# Substitutions in a minibinder against a DUF4298 domain-containing protein

The target is a DUF4298 domain-containing protein from Actinomycetaceae.

Target sequence: MTVTRKSEALERLRQMEERYNEACALMDQAEAALATIEALDQTMIPLMDHYSSSWMNDREVAIEAGEHLVVTGEDEVWNLYSRQCALMAKLLADSSRFFTNDLLGD

Starting binder: SSPEALRMVDRINRLKAMGIPAQRAFFKSLRADLKTDVKDYKKALKSVQKKLKKAKAKGRPQSLQDLLEDIVEIIEETIDDLKAIIAAMA

Here is the predicted structure of the unmutated complex.
Amino acid sequence: MTVTRKSEALERLRQMEERYNEACALMDQAEAALATIEALDQTMIPLMDHYSSSWMNDREVAIEAGEHLVVTGEDEVWNLYSRQCALMAKLLADSSRFFTNDLLGD
Amino acid sequence: SSPEALRMVDRINRLKAMGIPAQRAFFKSLRADLKTDVKDYKKALKSVQKKLKKAKAKGRPQSLQDLLEDIVEIIEETIDDLKAIIAAMA
């Protein structure tokens, strides 16, 4: 193996190693983000259970008493739920693209 | 349907019972997006099934074949769950 072939092979491997290290760091971040999304889901369950049950009544009582909370706003809880739905819809689309186009490179 | 999908169907029904017009517009838009996702997942299913068939014909390792079969099952369950959720939004 000539010195030039060895040097070129090492340069390619160094580039591959840099990409591998970057991918590993991004994988760690992706796994942490997934854990956060799961925690978000667990937090949203009781919030949306309240919103879809007694929230309207509780809101009316609070407004009559002159209380002003973020959750007494007409749209704030709904806007947060809509934002969660949009995030999940984007993840769903990204996953389908991966399995259609990127899995195994074939 | 998965437990997660059944919980979502129940939530959709409770939200619809609130009768808020902004929710109706949102569910109409989301239903359209999810129908697109079902179409895309059907394409993904065909792609993975083709890869599984090729892997079997070429005698690829059993661990790869098992992975592809697991992915097929996940996609099939996802399609089934999405259809239930879409129906609840109707």

Every structure and outcome here comes from computational prediction, and none from laboratory measurement.

## Round 1

Compared with the starting design, does F27A+I71V improve binding?

No, predicted binding declines. In the starting binder, Phe27 rests against target Trp78, and Ile71 against target Phe99 and Leu103. The variant cannot be placed reliably on the target. Both substitutions remove hydrophobic bulk, so either could be responsible.

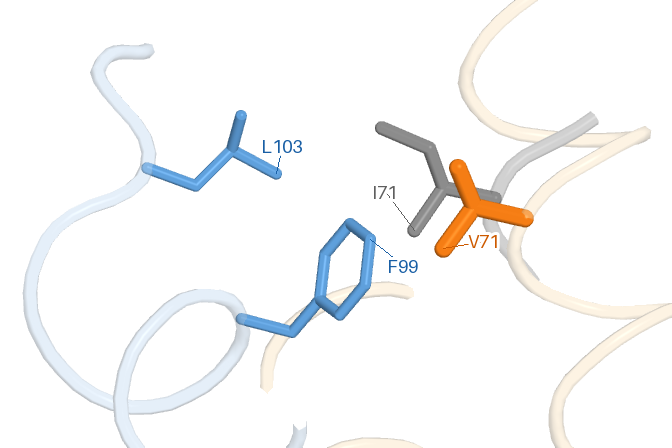
I71V beside target Phe99 and Leu103, with the old side chain gray, the new one orange and target residues blue. The close-ups each come from a single predicted structure, whose polar contacts are dashed; the text goes by what most predictions agree on, which may be fewer bonds.

## Round 2

Would you expect L64F+L68V to loosen the binder's hold?

No, the modelled hold is about the same, and the starting design stays. Binder Phe64 only grazes target Leu104, which Leu64 sat against, while Val68 loses the faint contacts of Leu68. Elsewhere, binder Gln23 gains a hydrogen bond to target Tyr51, perhaps offsetting some lost packing.

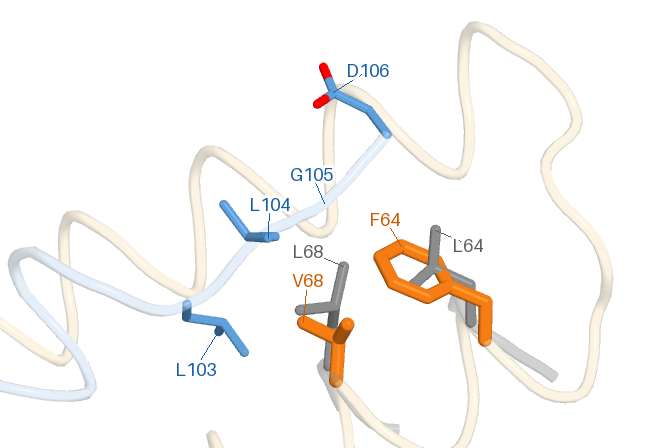
L64F+L68V beside target Leu103, Leu104, Gly105 and Asp106.

## Round 3

True or false: M18I+Q23I would cost the binder some binding.

True, binding is predicted to drop. Binder Met18 lies against target Tyr51, Ser52 and Trp55, and binder Gln23 against Trp78. No dependable arrangement emerges for the variant. Stiff, branched isoleucine may fit poorly at either position.

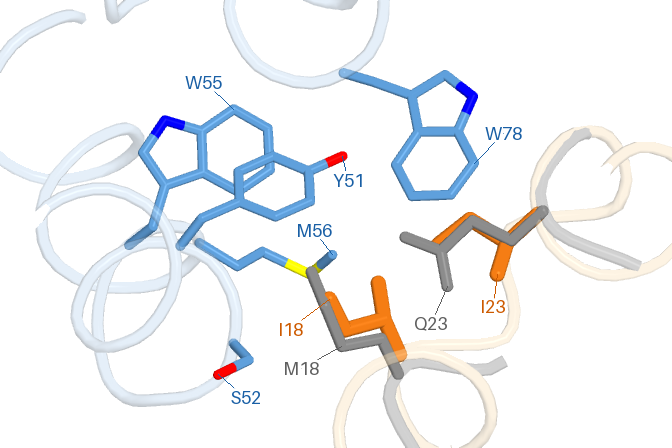
M18I+Q23I beside target Tyr51, Ser52, Trp55, Met56 and Trp78.

## Round 4

Does R11E+M18H bind better than the best design so far?

No, computed binding declines, and the variant's placement is uncertain. Binder Arg11 leans on target Met48 and Tyr81; glutamate shortens that side chain and reverses its charge. Histidine puts a polar ring where binder Met18 met target Tyr51 and Trp55. Either could spoil a largely hydrophobic fit.

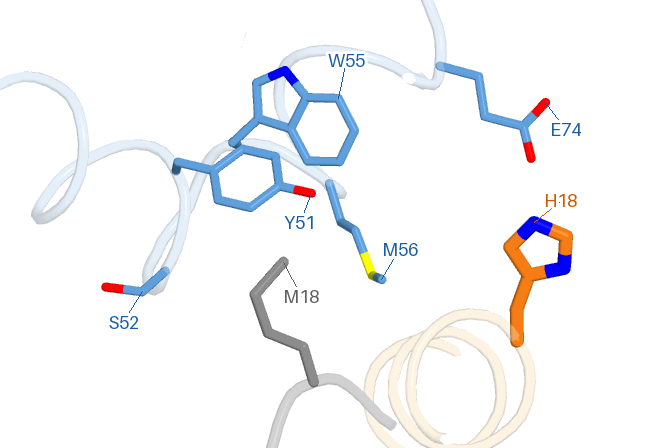
M18H, overlaid on the earlier design's pose, beside target Tyr51, Ser52, Trp55, Met56 and Glu74.

## Round 5

Would you expect Q23L+A44S to weaken the binder's grip?

Yes, the predicted grip weakens. Binder Gln23 contacts target Trp78, and binder Ala44 contacts Phe99. Serine's hydroxyl may be unwelcome beside that phenyl ring, or position 23 may need a polar group, but the variant's structure is too uncertain to tell.

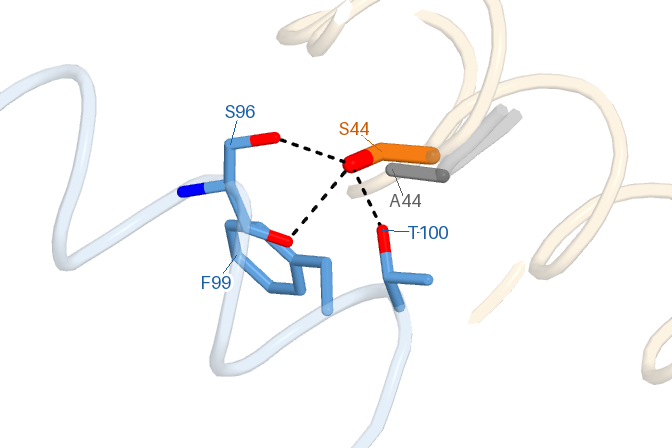
A44S beside target Ser96, Phe99 and Thr100.

## Round 6

True or false: L34K+I71T would sacrifice some binding.

True, the prediction shows a loss, with no trustworthy bound position. Binder Leu34 only brushes target Leu92, while binder Ile71 nestles against Phe99 and Leu103. Charged or polar replacements probably suit these oily neighbors poorly, and might also disturb the binder's fold.

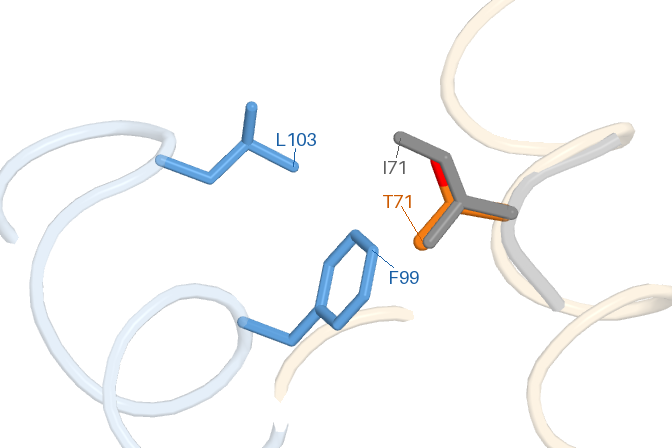
I71T beside target Phe99 and Leu103.

## Round 7

Against the best design so far, does M8Q+Q23H improve binding?

Yes, predicted binding improves greatly, and both substitutions carry forward. Binder His23 keeps glutamine's contact with target Trp78 and adds both packing and a hydrogen bond with Tyr51. Binder Gln8 gives up methionine's faint touch on target Tyr81. Elsewhere, binder Phe27 reaches Tyr81 and binder Lys54 forms a salt bridge with target Asp106, though some other contacts lapse.

Histidine, a flat ring that can hydrogen-bond, is the likelier contributor, but it is not tested alone. A hydrogen bond to Tyr51 came with no net gain in round 2, so the ring's packing may matter too.

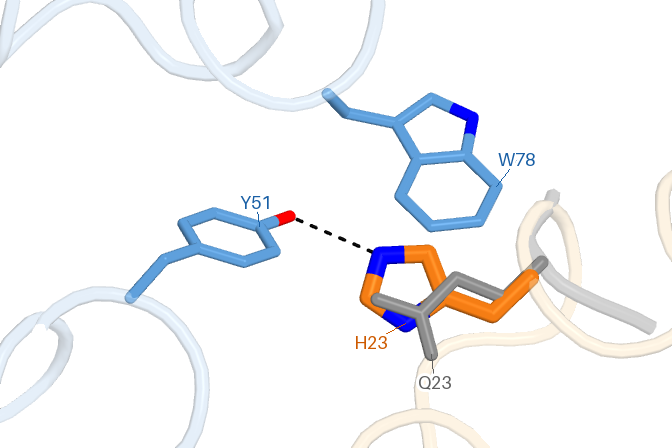
Q23H beside target Tyr51 and Trp78.

## Round 8

Would you expect R14H+L15A to loosen the hold on the target?

Yes, the modelled hold loosens sharply. Binder Leu15 sits among target Met48, Tyr51, Trp78 and Tyr81, whereas alanine reaches only Trp78. Binder Arg11 and Phe27 also lose Tyr81. Binder His14 settles against target Ser52, which Arg14 only skimmed, so the emptied hydrophobic pocket seems the likelier cause.

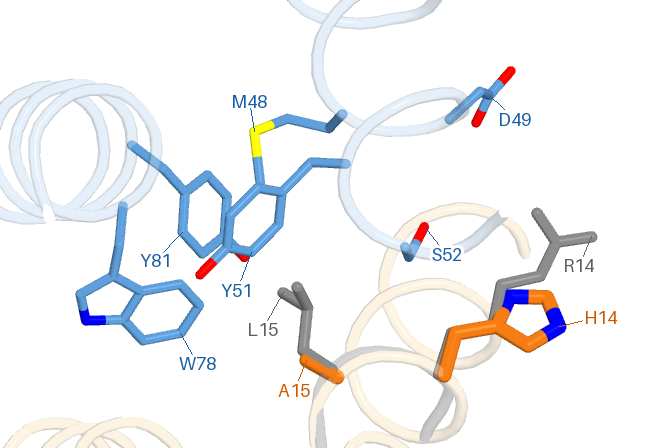
R14H+L15A beside target Met48, Asp49, Tyr51, Ser52, Trp78 and Tyr81.

## Round 9

True or false: H23L+F26N would reduce binding.

True, predicted binding falls steeply, and no convincing complex emerges. Leucine cannot supply binder His23's hydrogen bond to target Tyr51. Small, polar asparagine is also unlikely to replace binder Phe26's coverage of target Trp78, Ser82 and Cys85.

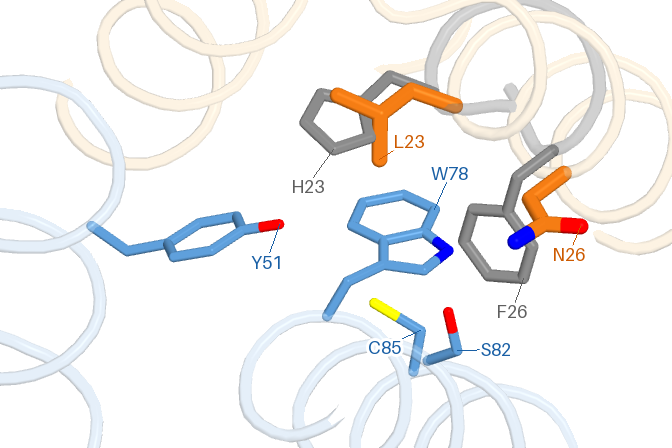
H23L+F26N beside target Tyr51, Trp78, Ser82 and Cys85.

## Round 10

Does L68M+L82R improve on the best design so far?

No, computed binding declines. Binder Met68 preserves leucine's contact with target Leu104, but Arg82 hardly reaches target Leu92, against which Leu82 fitted. Binder Asp37 picks up Leu92, while binder Tyr41 loses its hydrogen bond to that residue's backbone and Lys54 loses its salt bridge. Replacing a nonpolar contact with a charge plausibly contributes.

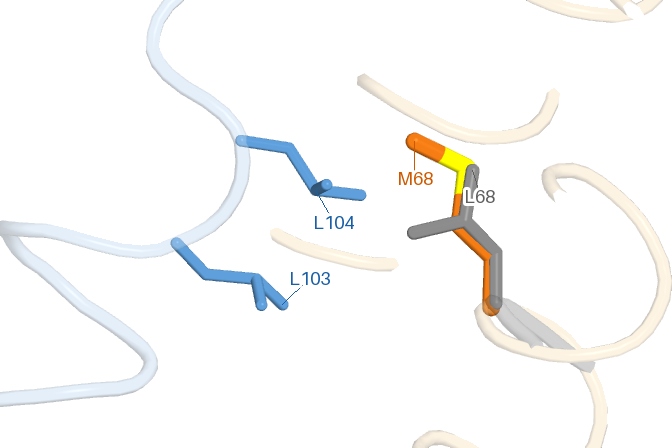
L68M beside target Leu103 and Leu104.

## Round 11

Would you expect L15M+I75L to slacken the binder's grip?

Yes, it slackens in the prediction. Binder Met15 keeps target Met48, Trp78 and Tyr81 but loses Tyr51, and binder Leu75 only grazes Phe99, where isoleucine rested. Binder Gln8 gains a hydrogen bond to Tyr81, but other contacts disappear. Both replacements remain hydrophobic, suggesting that shape matters too.

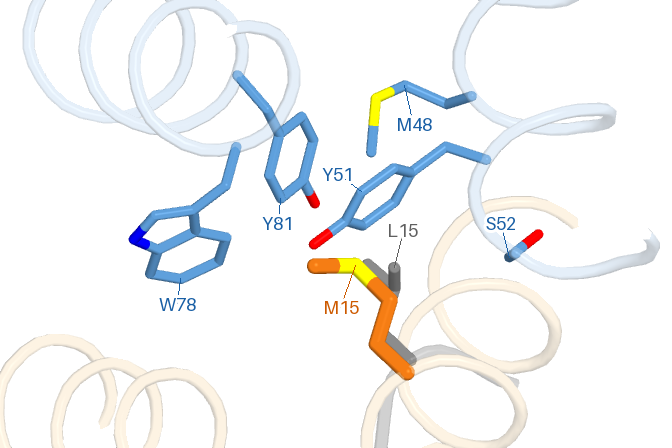
L15M beside target Met48, Tyr51, Ser52, Trp78 and Tyr81.

## Round 12

True or false: L30F+K51V would cost the binder some binding.

False; it gains predicted binding and becomes the best design so far. Binder Phe30 keeps leucine's contact with target Cys85 and extends to Ala89, small residues that plausibly leave room for a ring. Binder Val51 loses lysine's hydrogen bond to the backbone of target Leu104, but lies against both Leu104 and Asp102. Binder Lys54 switches its salt bridge from Asp106 to Asp102. Either substitution could supply the gain.

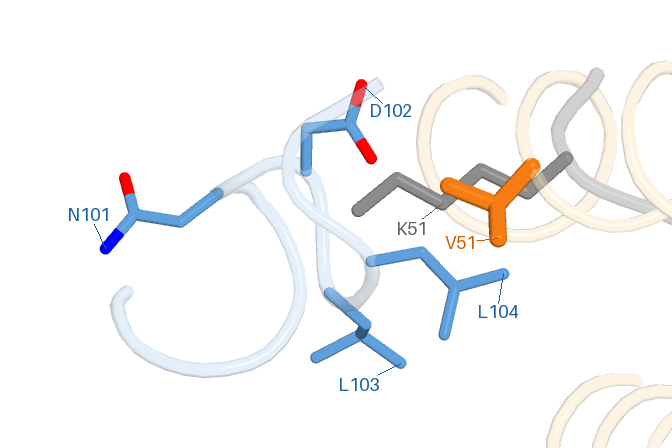
K51V beside target Asn101, Asp102, Leu103 and Leu104.

## Round 13

Compared with the best design so far, does R11V+M18A bind better?

No, modelled binding declines severely. Binder Arg11 lay along target Met48 and Tyr81, whereas valine merely brushes Met48 and Ser52. Binder Ala18 loses methionine's contacts with target Tyr51, Ser52, Trp55 and Met56. Binder Leu15 also slips away from Met48, Trp78 and Tyr81, suggesting that its longer neighbors help seat the first helix.

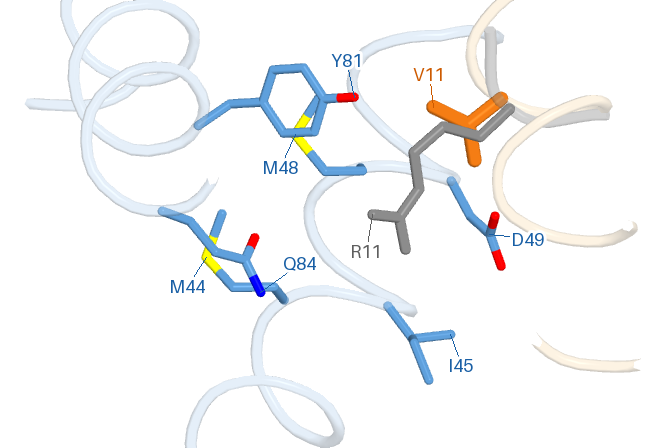
R11V beside target Met44, Ile45, Met48, Asp49, Tyr81 and Gln84.

## Round 14

Would you expect H23W+K58N to loosen the binder's hold?

Yes, the predicted hold is far looser. Binder Trp23 touches target Tyr81 as well as Tyr51 and Trp78, but lacks histidine's hydrogen bond, and binder Phe27 loses Trp78, possibly through crowding. Binder Asn58 gives up lysine's salt bridge to target Asp106, and the bridges from binder Lys54 and Arg60 vanish too. Either site could explain the loss.

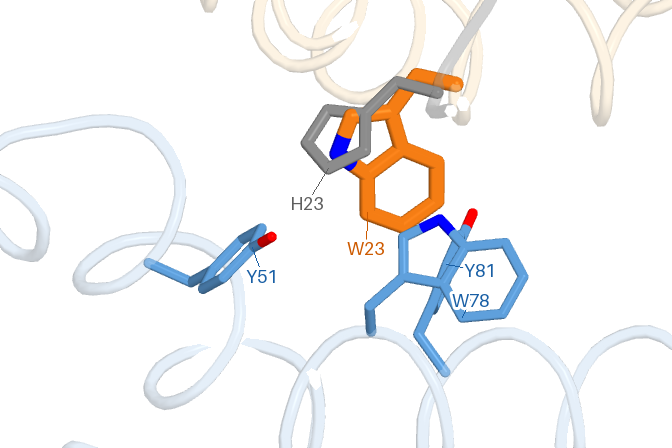
H23W beside target Tyr51, Trp78 and Tyr81.

## Round 15

True or false: H23F+F27L would give up some binding.

True, computed binding drops heavily. Binder Phe23 retains target Trp78 but loses Tyr51, hydrogen bond included. Binder Leu27 makes no lasting contact where phenylalanine met Trp78, and binder Leu15 loses Trp78 as well. A ring alone may be insufficient at position 23, although F27L clouds that inference.

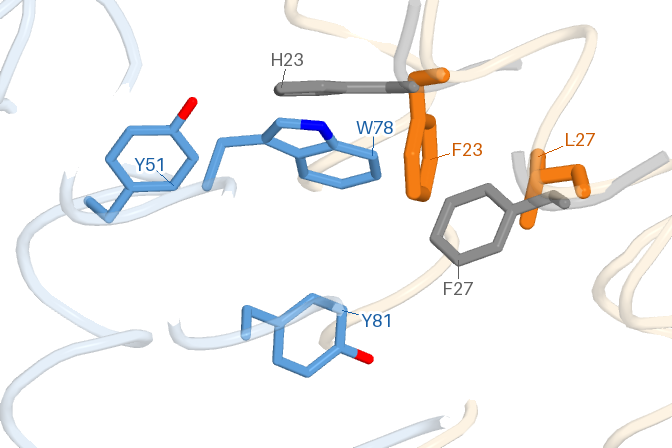
H23F+F27L beside target Tyr51, Trp78 and Tyr81.

## Round 16

Does I12V+A22S improve binding over the best design so far?

No, predicted binding is on a par, and neither substitution is kept. Binder Val12 loses isoleucine's glancing contact with target Tyr81, while binder Ser22 skims Trp78 as alanine did. Both positions appear peripheral enough to tolerate small changes.

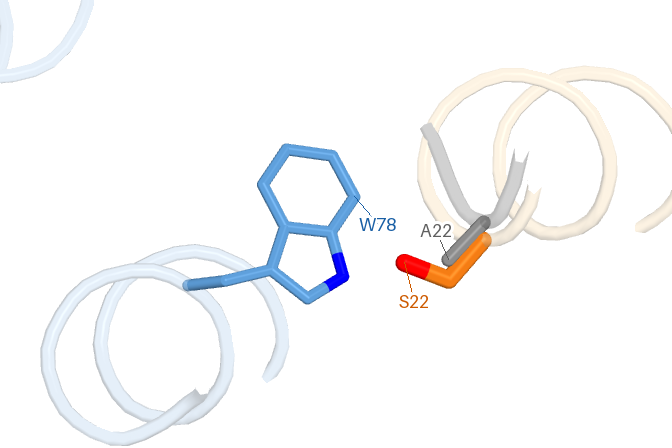
A22S beside target Trp78.

## Round 17

Would you expect R11L+S47N to loosen the hold on the target?

No, the modelled hold tightens, and both substitutions are kept. Binder Leu11 meets target Met48 and Tyr81 as arginine did, without bringing a charge to that patch; it also reaches farther than valine. Binder Asn47 keeps serine's packing against target Thr100 and its hydrogen bond to the Phe99 backbone, while another backbone bond moves from Thr100 to Asn101. Binder Val51 and Lys54 lose their contacts with target Asp102. Either substitution might outweigh those losses.

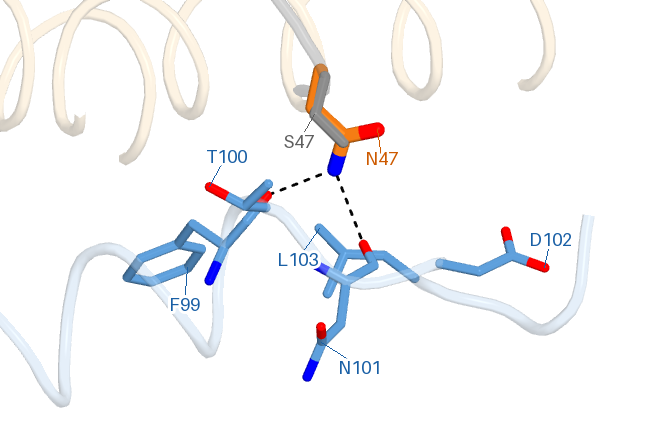
S47N beside target Phe99, Thr100, Asn101, Asp102 and Leu103.

## The resulting design

The best design overall carries M8Q+R11L+Q23H+L30F+S47N+K51V and is predicted to bind far better than the start.

Final binder: SSPEALRQVDLINRLKAMGIPAHRAFFKSFRADLKTDVKDYKKALKNVQKVLKKAKAKGRPQSLQDLLEDIVEIIEETIDDLKAIIAAMA

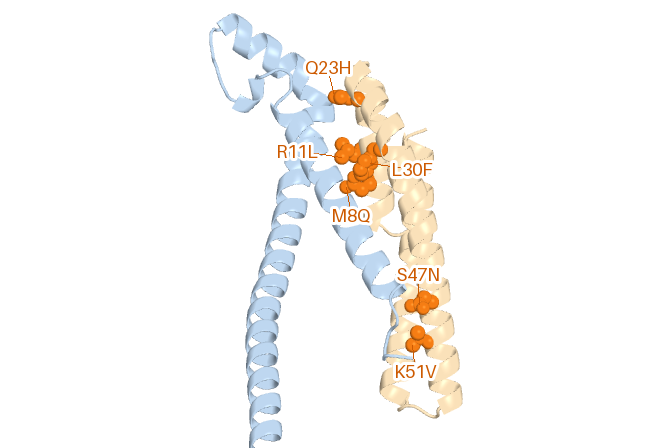
The final complex, with the target pale blue, the binder pale orange and side chains that differ from the start as orange spheres.

## What this target wants from a binder

Because the substitutions come in pairs, preferences at single positions are inferences.

The predictions favor close hydrophobic coverage of target Met48, Tyr51, Trp55, Trp78 and Tyr81, supplied by Leu11, Leu15 and Met18 on the binder's first helix. On its second helix, they favor histidine at 23, a compact ring that hydrogen-bonds to Tyr51, and phenylalanines at 26, 27 and 30 along the target helix from Trp78 to Ala89.

Farther along, the favored design sets nonpolar Ala44, Val51, Leu64, Ile71 and Leu82 against the surface formed by target Leu92, Phe99 and Leu104. Binder Asn47 hydrogen-bonds to the target's backbone, and positively charged binder Lys58 and Arg60 pair with target Asp106.

The predictions disfavor variants that shrink binder positions 15, 18 or 27, put a hydrophobic side chain at 23, or bring polarity or charge to 26, 71 or 82.